# Nanobody substitutions against an NfeD-like domain

The target is an NfeD-like C-terminal domain-containing protein from unclassified Actinomycetota.

Target sequence: MIFGVILGLVFAYLMRPRSRSFPIGSPEAFRAQLHEALSPSPRERRAPYALRQDVGNEILLHSTSTKVGNRIQEDTLLIRISGDQVTTVGTRFAHSWLRKKMGKTSTRP

Starting nanobody, numbered sequentially rather than by an antibody scheme: EVQLVESGGGLVQAGGSLRLSCVASGIIDELKASAWYRQPPGNERDWVATITRRGAFYADSVKGRFTVSRDNAKNTLYLQMNSLEPEDTATYYCWDTTHAIWGQGTLVTVSS

Modelled complex:
């Protein structure tokens, strides 16, 4: 009982949505980098996130990976572009993926 | 300056097919992504399909009906549209990630 509750709380904390904001050069350059990032790497059967929508200034990604232990994981990354700024809402794992694929350590996630 | 020119749009009956073309005035880098977007009347431009060197991926609404391809020798991006539905009515734009630019658009009208 207690261990199950503790594991549930740890899981909820790890999967909580987080919001980040960062500058970009242009909306179109950011969108271009994102489309490149959505290609699977040579070692991947598929990219970890898939594009679901890119409507106006809102981009929605969903995870393609589903299983952690005996659980199916659903994970989303919402990206809003506002001029030279981007706001992202998603789990720590989604943000880590985005930062890794977008490449820079000084000014990007 | 690179320009993108879409063509192949027109009026078609539901269930019909069209092939859209997008010709770039400069070289499209085949190692980069190219995409199609569409703007239905009175709505925002929305993503349709992307092609990269590793393959293509599609919006759910067009998956199985549309195919994106490239001919790098001709600097041309294609969109084959089959089993067209009235909801596919839109101005279709190509987009080149190398230069982050849009074409002028080509109108597709699907009548019921």
């Amino acid at each position: 009982m207690i261990f199950g509750v503790i594991l549930g709380l740890v899981f909820a904390y790890l999967m909580r949505p987080r919001s980040r904001s960062f500058p970009i050069g242009s909306p179109e350059a950011f969108r271009a980098q994102l489309h490149e990032a959505l290609s699977p790497s040579p070692r991947e059967r598929r990219a970890p996130y898939a594009l679901r929508q890119d409507v106006g200034n809102e981009i929605l990604l969903h995870s393609t990976s589903t299983k952690v232990g005996n659980r199916i994981q659903e994970d989303t990354l919402l990206i809003r572009i506002s001029g030279d700024q981007v706001t992202t809402v998603g789990t720590r794992f989604a943000h880590s993926w985005l930062r890794k694929k977008m490449g820079k350590t000084s000014t990007r996630p | 300056e690179v320009q993108l020119v879409e063509s192949g749009g027109g009026l078609v009956q539901a269930g019909g097919s069209l092939r859209l073309s997008c010709v770039a005035s400069g070289i499209i880098d085949e190692l980069k992504a190219s995409a199609w977007y569409r703007q239905p009347p009175g709505n925002e431009r929305d993503w349709v399909a992307t092609i990269t060197r590793r393959g293509a991926f599609y919006a759910d609404s067009v998956k199985g009906r549309f195919t994106v391809s490239r001919d790098n020798a001709k600097n041309t991006l294609y969109l084959q549209m089959n089993s067209l539905e009235p909801e596919d009515t839109a101005t279709y734009y190509c987009w080149d990630t190398t230069h982050a630019i849009w074409g002028q658009g080509t109108l597709v009208t699907v009548s019921s």

Every structure and binding outcome here is a computer prediction, not a measurement.

## Arg54 and the surrounding loops

Design 1. In the starting nanobody, Arg54 of CDR2 packs on target Pro40 and hydrogen-bonds to its backbone. In CDR3, Trp95 lies on the target's helical Arg31, Ala32 and His35, and Ala100 meets target Glu28. What does R54I/W95D/A100V do?

Prediction: The modelled interface deteriorates sharply, with no reliable placement of the nanobody. Isoleucine cannot donate arginine's side-chain hydrogen bond, and aspartate replaces a broad ring with a small charge, so either may contribute. The start remains the working design.

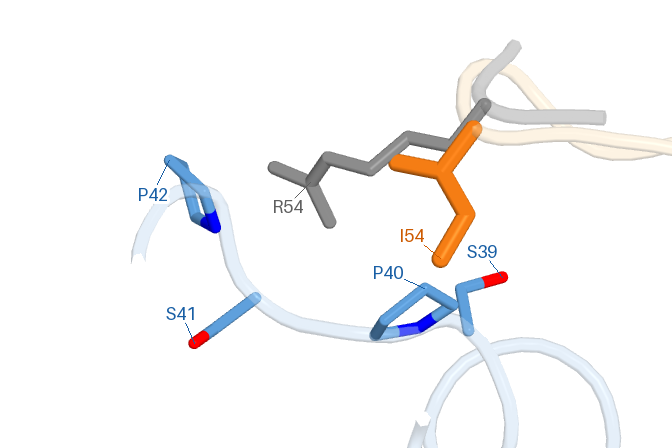
R54I beside target Ser39 to Pro42, with the old side chain gray, the new one orange and target residues blue. The close-ups each come from a single predicted structure, whose polar contacts are dashed; the text goes by what most predictions agree on, which may be fewer bonds.

Design 2. Thr50 in CDR2 packs against and hydrogen-bonds to target His35. How does T50H/R54K/W95Q fare, changing it along with the same arginine and tryptophan?

Prediction: A large predicted loss follows, and no dependable pose emerges. Although lysine keeps the positive charge, histidine may crowd target His35, and glutamine lacks tryptophan's packing surface.

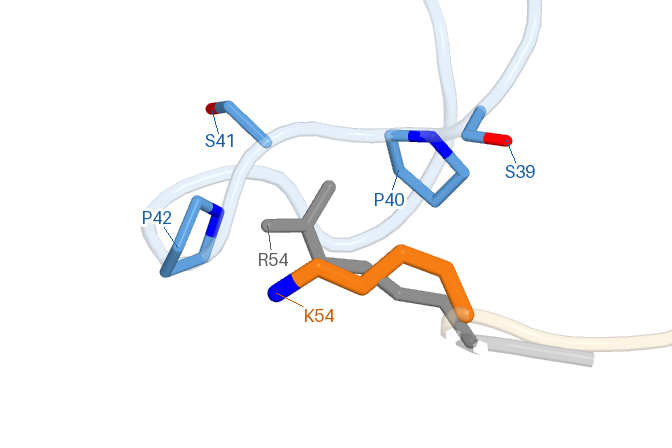
R54K beside target Ser39 to Pro42.

Design 3. Leu31 in CDR1 only grazes target Glu36, while Arg54 holds target Pro40. What follows from L31F/R54M?

Prediction: This is a poorer predicted binder. Phe31 finds no lasting contact, and nanobody Ala33 loses its backbone hydrogen bond to target Glu36. Met54 still packs on target Pro40 but cannot hydrogen-bond as arginine does. The missing bonds plausibly explain the loss.

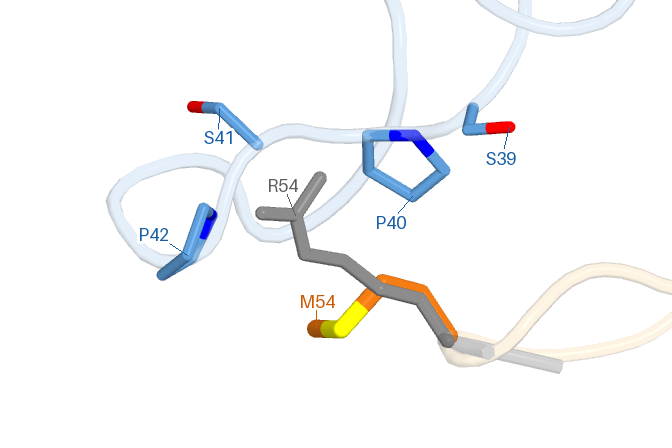
R54M with target Pro40 and its neighbours.

Design 4. In CDR1, Lys32 packs on target Glu36, and the Ala33 backbone bonds to that same residue. What happens when K32Y/A33K/R54I changes both, plus the contact with target Pro40?

Prediction: The modelled interface deteriorates severely, leaving the pose uncertain. Disturbing the contacts with the target's helix and loop together may be too much, though no substitution can be singled out.

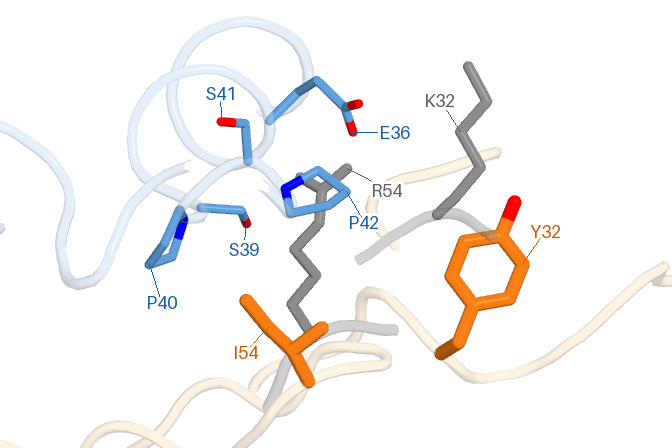
R54I and K32Y with target Glu36 and Ser39 to Pro42.

Design 5. Nanobody Ala35 lightly touches target His35, much as Leu31 does target Glu36. With Arg54 also leaving its place on target Pro40, how does L31R/A35K/R54Y compare?

Prediction: It is a much poorer predicted binder, without a credible docked arrangement. A long, charged lysine may not fit where alanine sits, but the other substitutions could matter as much. The working design is still the start.

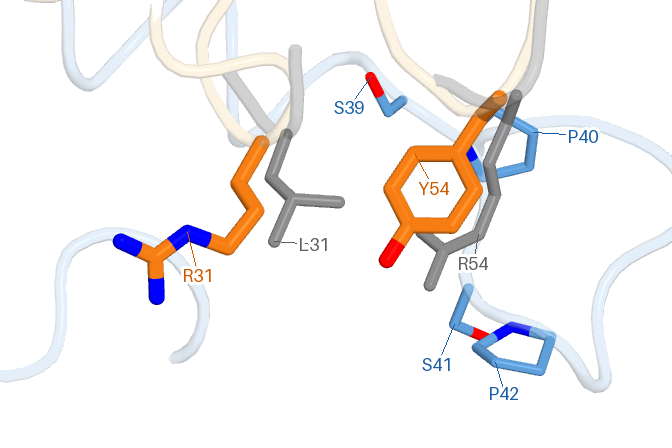
R54Y and L31R with target Ser39 to Pro42.

## CDR1 and CDR3 beside the helical face

Design 6. Ala33 bonds through its backbone to target Glu36, and Trp95 covers target Arg31, Ala32 and His35. What is the effect of A33H/W95K?

Prediction: The result is a predicted loss. His33 packs on target Glu36 without the hydrogen bond, and Lys95 has no stable partner. Nanobody Phe57 gains contact with target His35 and Ser39, but Lys32 leaves target Glu36 and Tyr37 loses its bond to target His35. A flexible lysine probably cannot replace a flat ring on this helix.

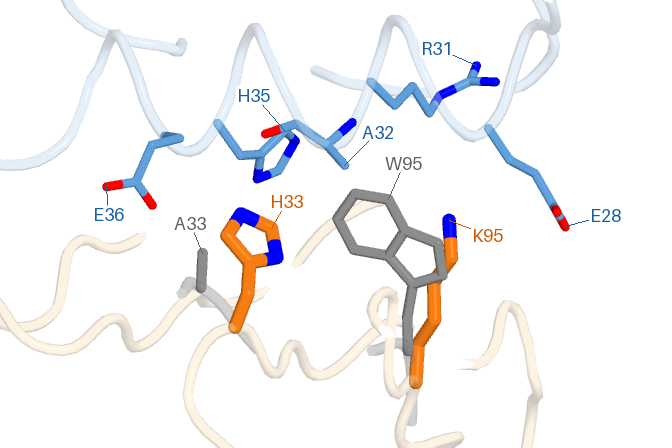
W95K and A33H with target Arg31, Ala32, His35 and Glu36.

Design 7. Lys32 and Ala100 rest on target Glu36 and Glu28, respectively. What comes of K32N/A100Q?

Prediction: The predicted loss is large, and the nanobody has no trustworthy pose. Asparagine removes a positive charge beside a glutamate, while glutamine adds bulk in CDR3, and either might be costly.

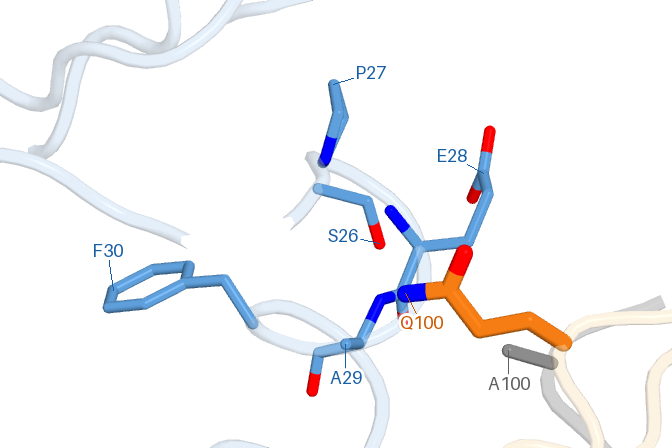
A100Q beside target Ser26 to Phe30.

Design 8. Leu31 brushes target Glu36, which also bonds to the Ala33 backbone. How does the interface respond to L31N/A33P?

Prediction: The modelled interface improves, and this becomes the working design. Asn31 still only brushes target Glu36, while Pro33 packs on target Ala32 and Glu36. The nanobody shifts, bringing its Tyr37 onto target Glu28, Trp47 onto target Arg31 and Thr52 onto target His35. Lys32 stops packing on target Glu36, and Tyr37 gives up its hydrogen bonds to target His35 and Asp54.

Proline has no backbone NH to donate, but its rigid ring may seat CDR1 well against the helix. That is an inference, since Asn31 arrives with it.

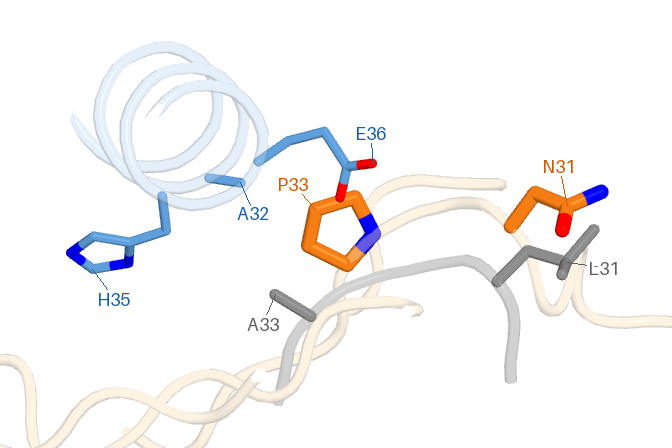
A33P and L31N with target Ala32, His35 and Glu36.

Design 9. In the new working design, Lys32 and Ser34 have no persistent target contact, and Thr97 in CDR3 just reaches target Ala32. What does K32D/S34M/T97A bring?

Prediction: It is a poorer predicted binder and is set aside. Ala97 packs on target Ala32, while Asp32 and Met34 make no steady contact. Nanobody Tyr37 and Asp46 bond to target Asp54, but the helix contacts recently gained by Tyr37, Trp47 and Thr52 disappear. A negative charge in CDR1, near target Glu36, may be unfavorable even without touching it.

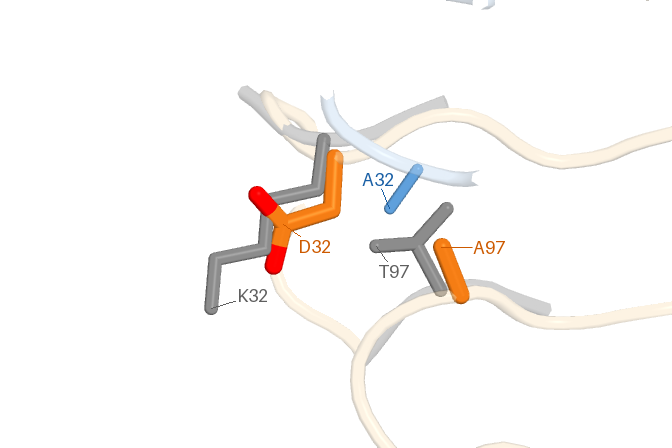
T97A and K32D with target Ala32.

Design 10. Gly55 in CDR2 skims target Ser39, and Thr97 skims target Ala32. What happens with two leucines, G55L/T97L?

Prediction: The modelled interface deteriorates greatly, and no clear pose is found. These sites may lack room for leucine, and replacing glycine could also strain the CDR2 turn.

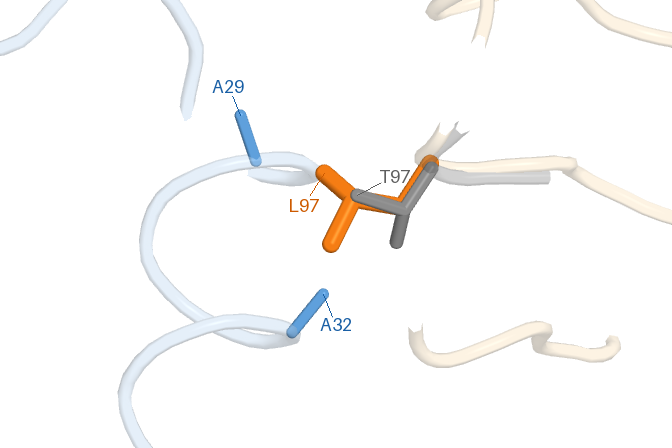
T97L with target Ala29 and Ala32.

Design 11. Glu30 in CDR1 and Ala100 make no regular target contact in this pose, and Thr97 lies just against target Ala32. How does E30K/T97A/A100Q perform?

Prediction: A large predicted loss results, with the placement unresolved. The sparse original contacts do not explain it, although A100Q also appears in design 7, which ends similarly. Design 8 remains the working design.

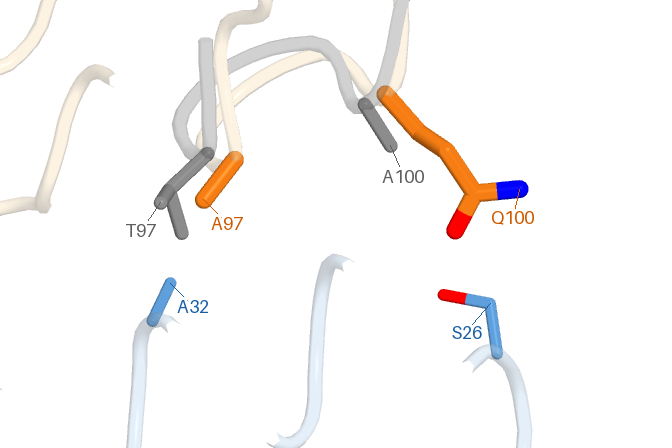
T97A and A100Q with target Ser26 and Ala32.

## CDR2 and the interface margins

Design 12. Thr50 packs on and bonds to target His35, while Phe57 in CDR2 contacts target His35, Leu38 and the strand residue Leu51. What does T50L/F57W change?

Prediction: This is a far poorer predicted binder, lacking a reliable pose. Leucine removes the hydrogen-bonding hydroxyl, and both side chains grow, perhaps overfilling the space around target His35.

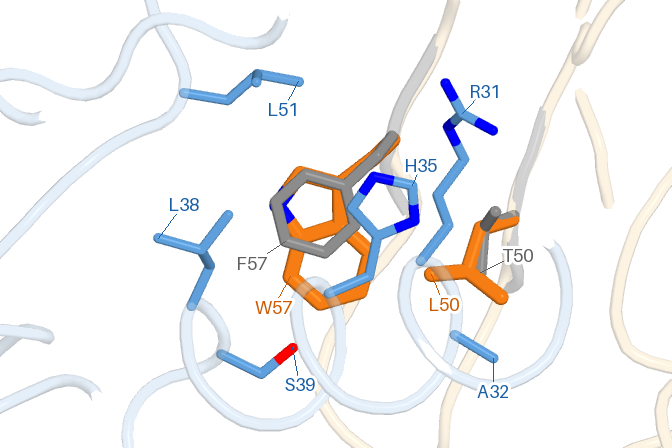
F57W and T50L with target His35, Leu38, Leu51 and nearby residues.

Design 13. Neither Glu30 in CDR1 nor Thr98 in CDR3 touches the target consistently. What is the outcome of E30K/T98Y?

Prediction: The modelled interface is essentially unchanged, so design 8 stays. Neither new side chain engages the target, which probably explains the tolerance. E30K alone is therefore an unlikely cause of the loss in design 11.

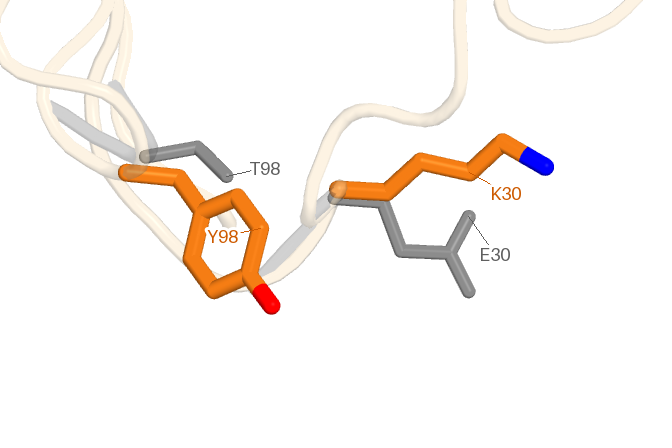
E30K and T98Y, with no target residue near enough to draw.

Design 14. Ser34 in CDR1 and Ala56 in CDR2 lack steady target contacts, and Thr97 grazes target Ala32. How does S34M/A56T/T97A compare?

Prediction: It is a better predicted binder and becomes the working design. None of the new side chains holds a target contact, so any explanation, such as altered loop support, is speculative. Design 9 shares S34M/T97A, suggesting that its K32D hurts, that A56T helps here, or both.

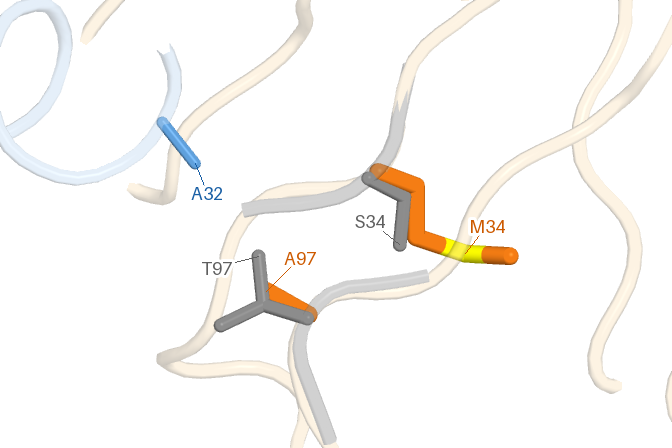
T97A and S34M with target Ala32.

## Phe57 and its CDR2 neighbours

Design 15. Asn31 lightly touches target Glu36, and Phe57 spans target His35, Leu38 and Leu51. What follows from N31F/F57Y?

Prediction: The modelled interface deteriorates. Phe31 has no steady contact. Tyr57 keeps target Leu38 and gains packing and a hydrogen bond with target Ser39, but leaves target His35 and Leu51. As the pose shifts, nanobody Pro33 and Tyr37 meet target His35, while Pro33, Tyr37 and Trp47 lose target Ala32, Glu28 and Arg31, respectively. The added hydroxyl may draw the ring out of its largely nonpolar site.

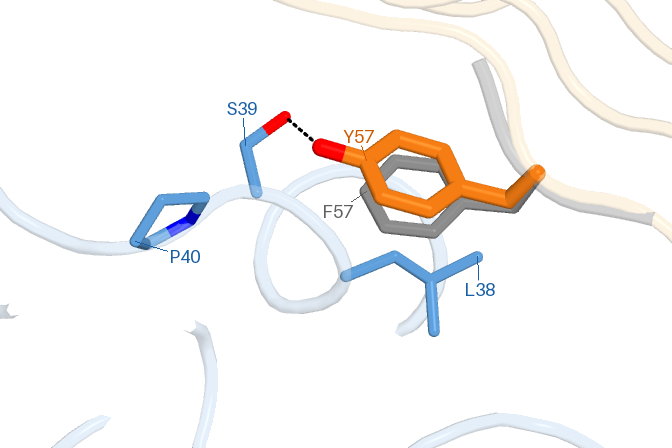
F57Y with target Leu38, Ser39 and Pro40.

Design 16. Lys32 brushes target Glu36, Arg54 now packs on target Pro42, and Phe57 fills its site by the target leucines. What does K32P/R54N/F57H do?

Prediction: The predicted loss is large. Pro32 has no lasting contact, and Asn54 only grazes target Glu36 and Ser39. His57 packs on target Leu38 and Ser39 and bonds to the serine. The pose moves, restoring nanobody Tyr37's bonds to target His35 and Asp54 but shedding the same three helix contacts as design 15. Extra hydrogen bonds apparently do not offset the lost packing.

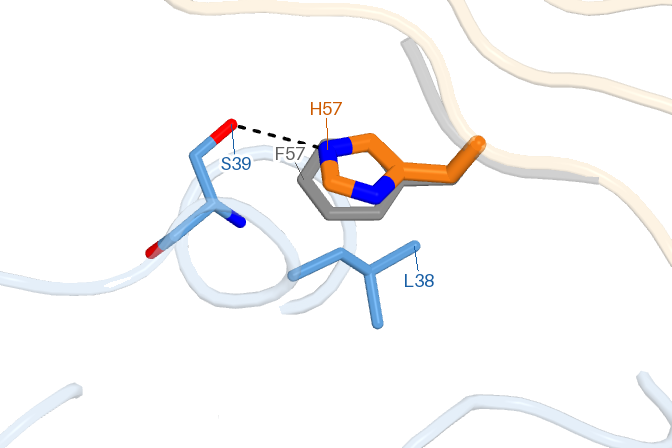
F57H with target Leu38 and Ser39.

Design 17. Thr52 packs on target His35 and Glu36 and bonds to target Ser39, near where Arg54 meets target Pro42. How does T52D/R54K fare?

Prediction: It is a much poorer predicted binder, with no convincing pose. Aspartate beside target Glu36 probably brings repulsion, though the lysine may also contribute.

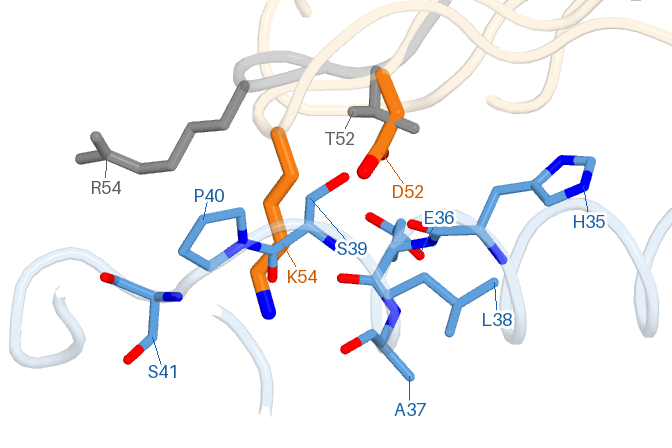
T52D and R54K with target His35 to Ser41.

Design 18. Phe57 lies against target His35, Leu38 and Leu51, and its neighbour Tyr58 just reaches that last leucine. What is the effect of F57I/Y58L?

Prediction: The modelled interface deteriorates sharply. Ile57 retains only target Leu38, and Leu58 makes no stable contact. The nanobody shifts, regaining Tyr37's hydrogen bonds but again losing the three helix contacts. Hydrophobicity alone seems insufficient without the reach of a flat ring.

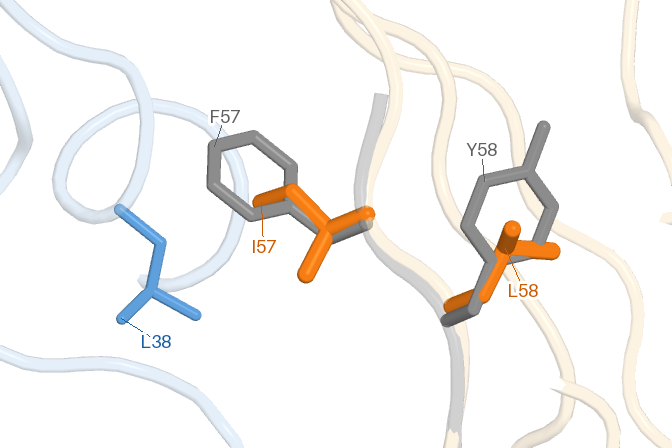
F57I and Y58L with target Leu38.

Design 19. Arg54 rests on target Pro42, and Phe57 bridges the target's helix and strand. What happens with two methionines, R54M/F57M?

Prediction: This gives a large predicted loss, leaving design 14 in place. Met54 merely skims target Pro40 and Pro42, and Met57 packs only on target Leu38. The pose changes as in design 18, with the same exchange of contacts. A flexible chain probably fills this site less well than phenylalanine.

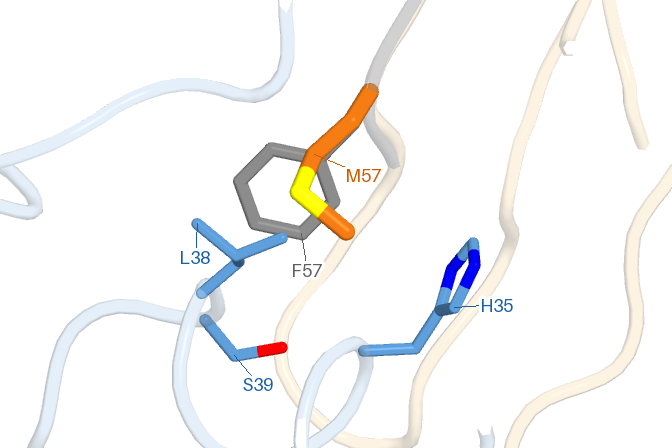
F57M with target His35, Leu38 and Ser39.

## The whole interface

Design 14 is the best overall, carrying L31N/A33P/S34M/A56T/T97A. It is a far better predicted binder than the start, although its modelled interface has only moderate confidence.

Final sequence: EVQLVESGGGLVQAGGSLRLSCVASGIIDENKPMAWYRQPPGNERDWVATITRRGTFYADSVKGRFTVSRDNAKNTLYLQMNSLEPEDTATYYCWDATHAIWGQGTLVTVSS

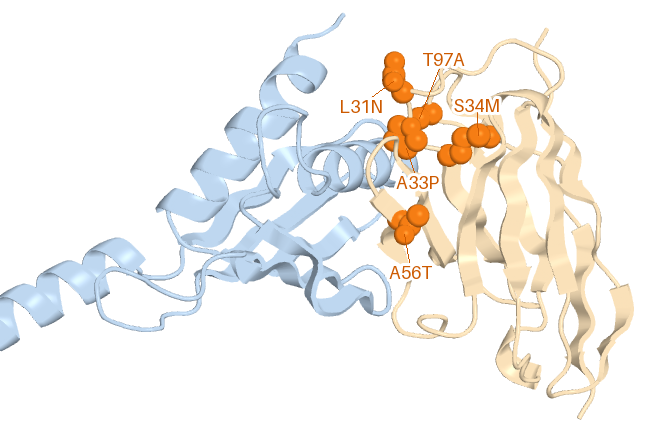
The final complex, with the target pale blue, the nanobody pale orange and side chains that differ from the start as orange spheres.

The predictions favor broad packing along the target's helical face from Glu28 to Leu38. Nanobody Pro33 supplies a compact ring against target Ala32 and Glu36, and Trp95 covers target Glu28, Ala29 and Ala32. Framework aromatics also take part: Tyr37 and Trp102 meet target Glu28, while Trp47 spans target Arg31, His35 and Asp54. Nanobody Asp60 packs on target Gln53 and bonds to the backbone of target Asp54.

In CDR2, the predictions favor small hydroxyl-bearing side chains at 50 and 52, bonding to target His35 and Ser39. They also favor a long arginine at 54 to reach the proline-containing loop, and phenylalanine at 57 to bridge target His35, Leu38 and Leu51. Every design replacing one of these residues, or Trp95, is a predicted loss, though each carries other substitutions too.

With the same caveat, the predictions argue against acidic side chains at nanobody positions 32 and 52, extra bulk at 50 or 100, and hydrogen bonds gained at the expense of packing on the target's helix.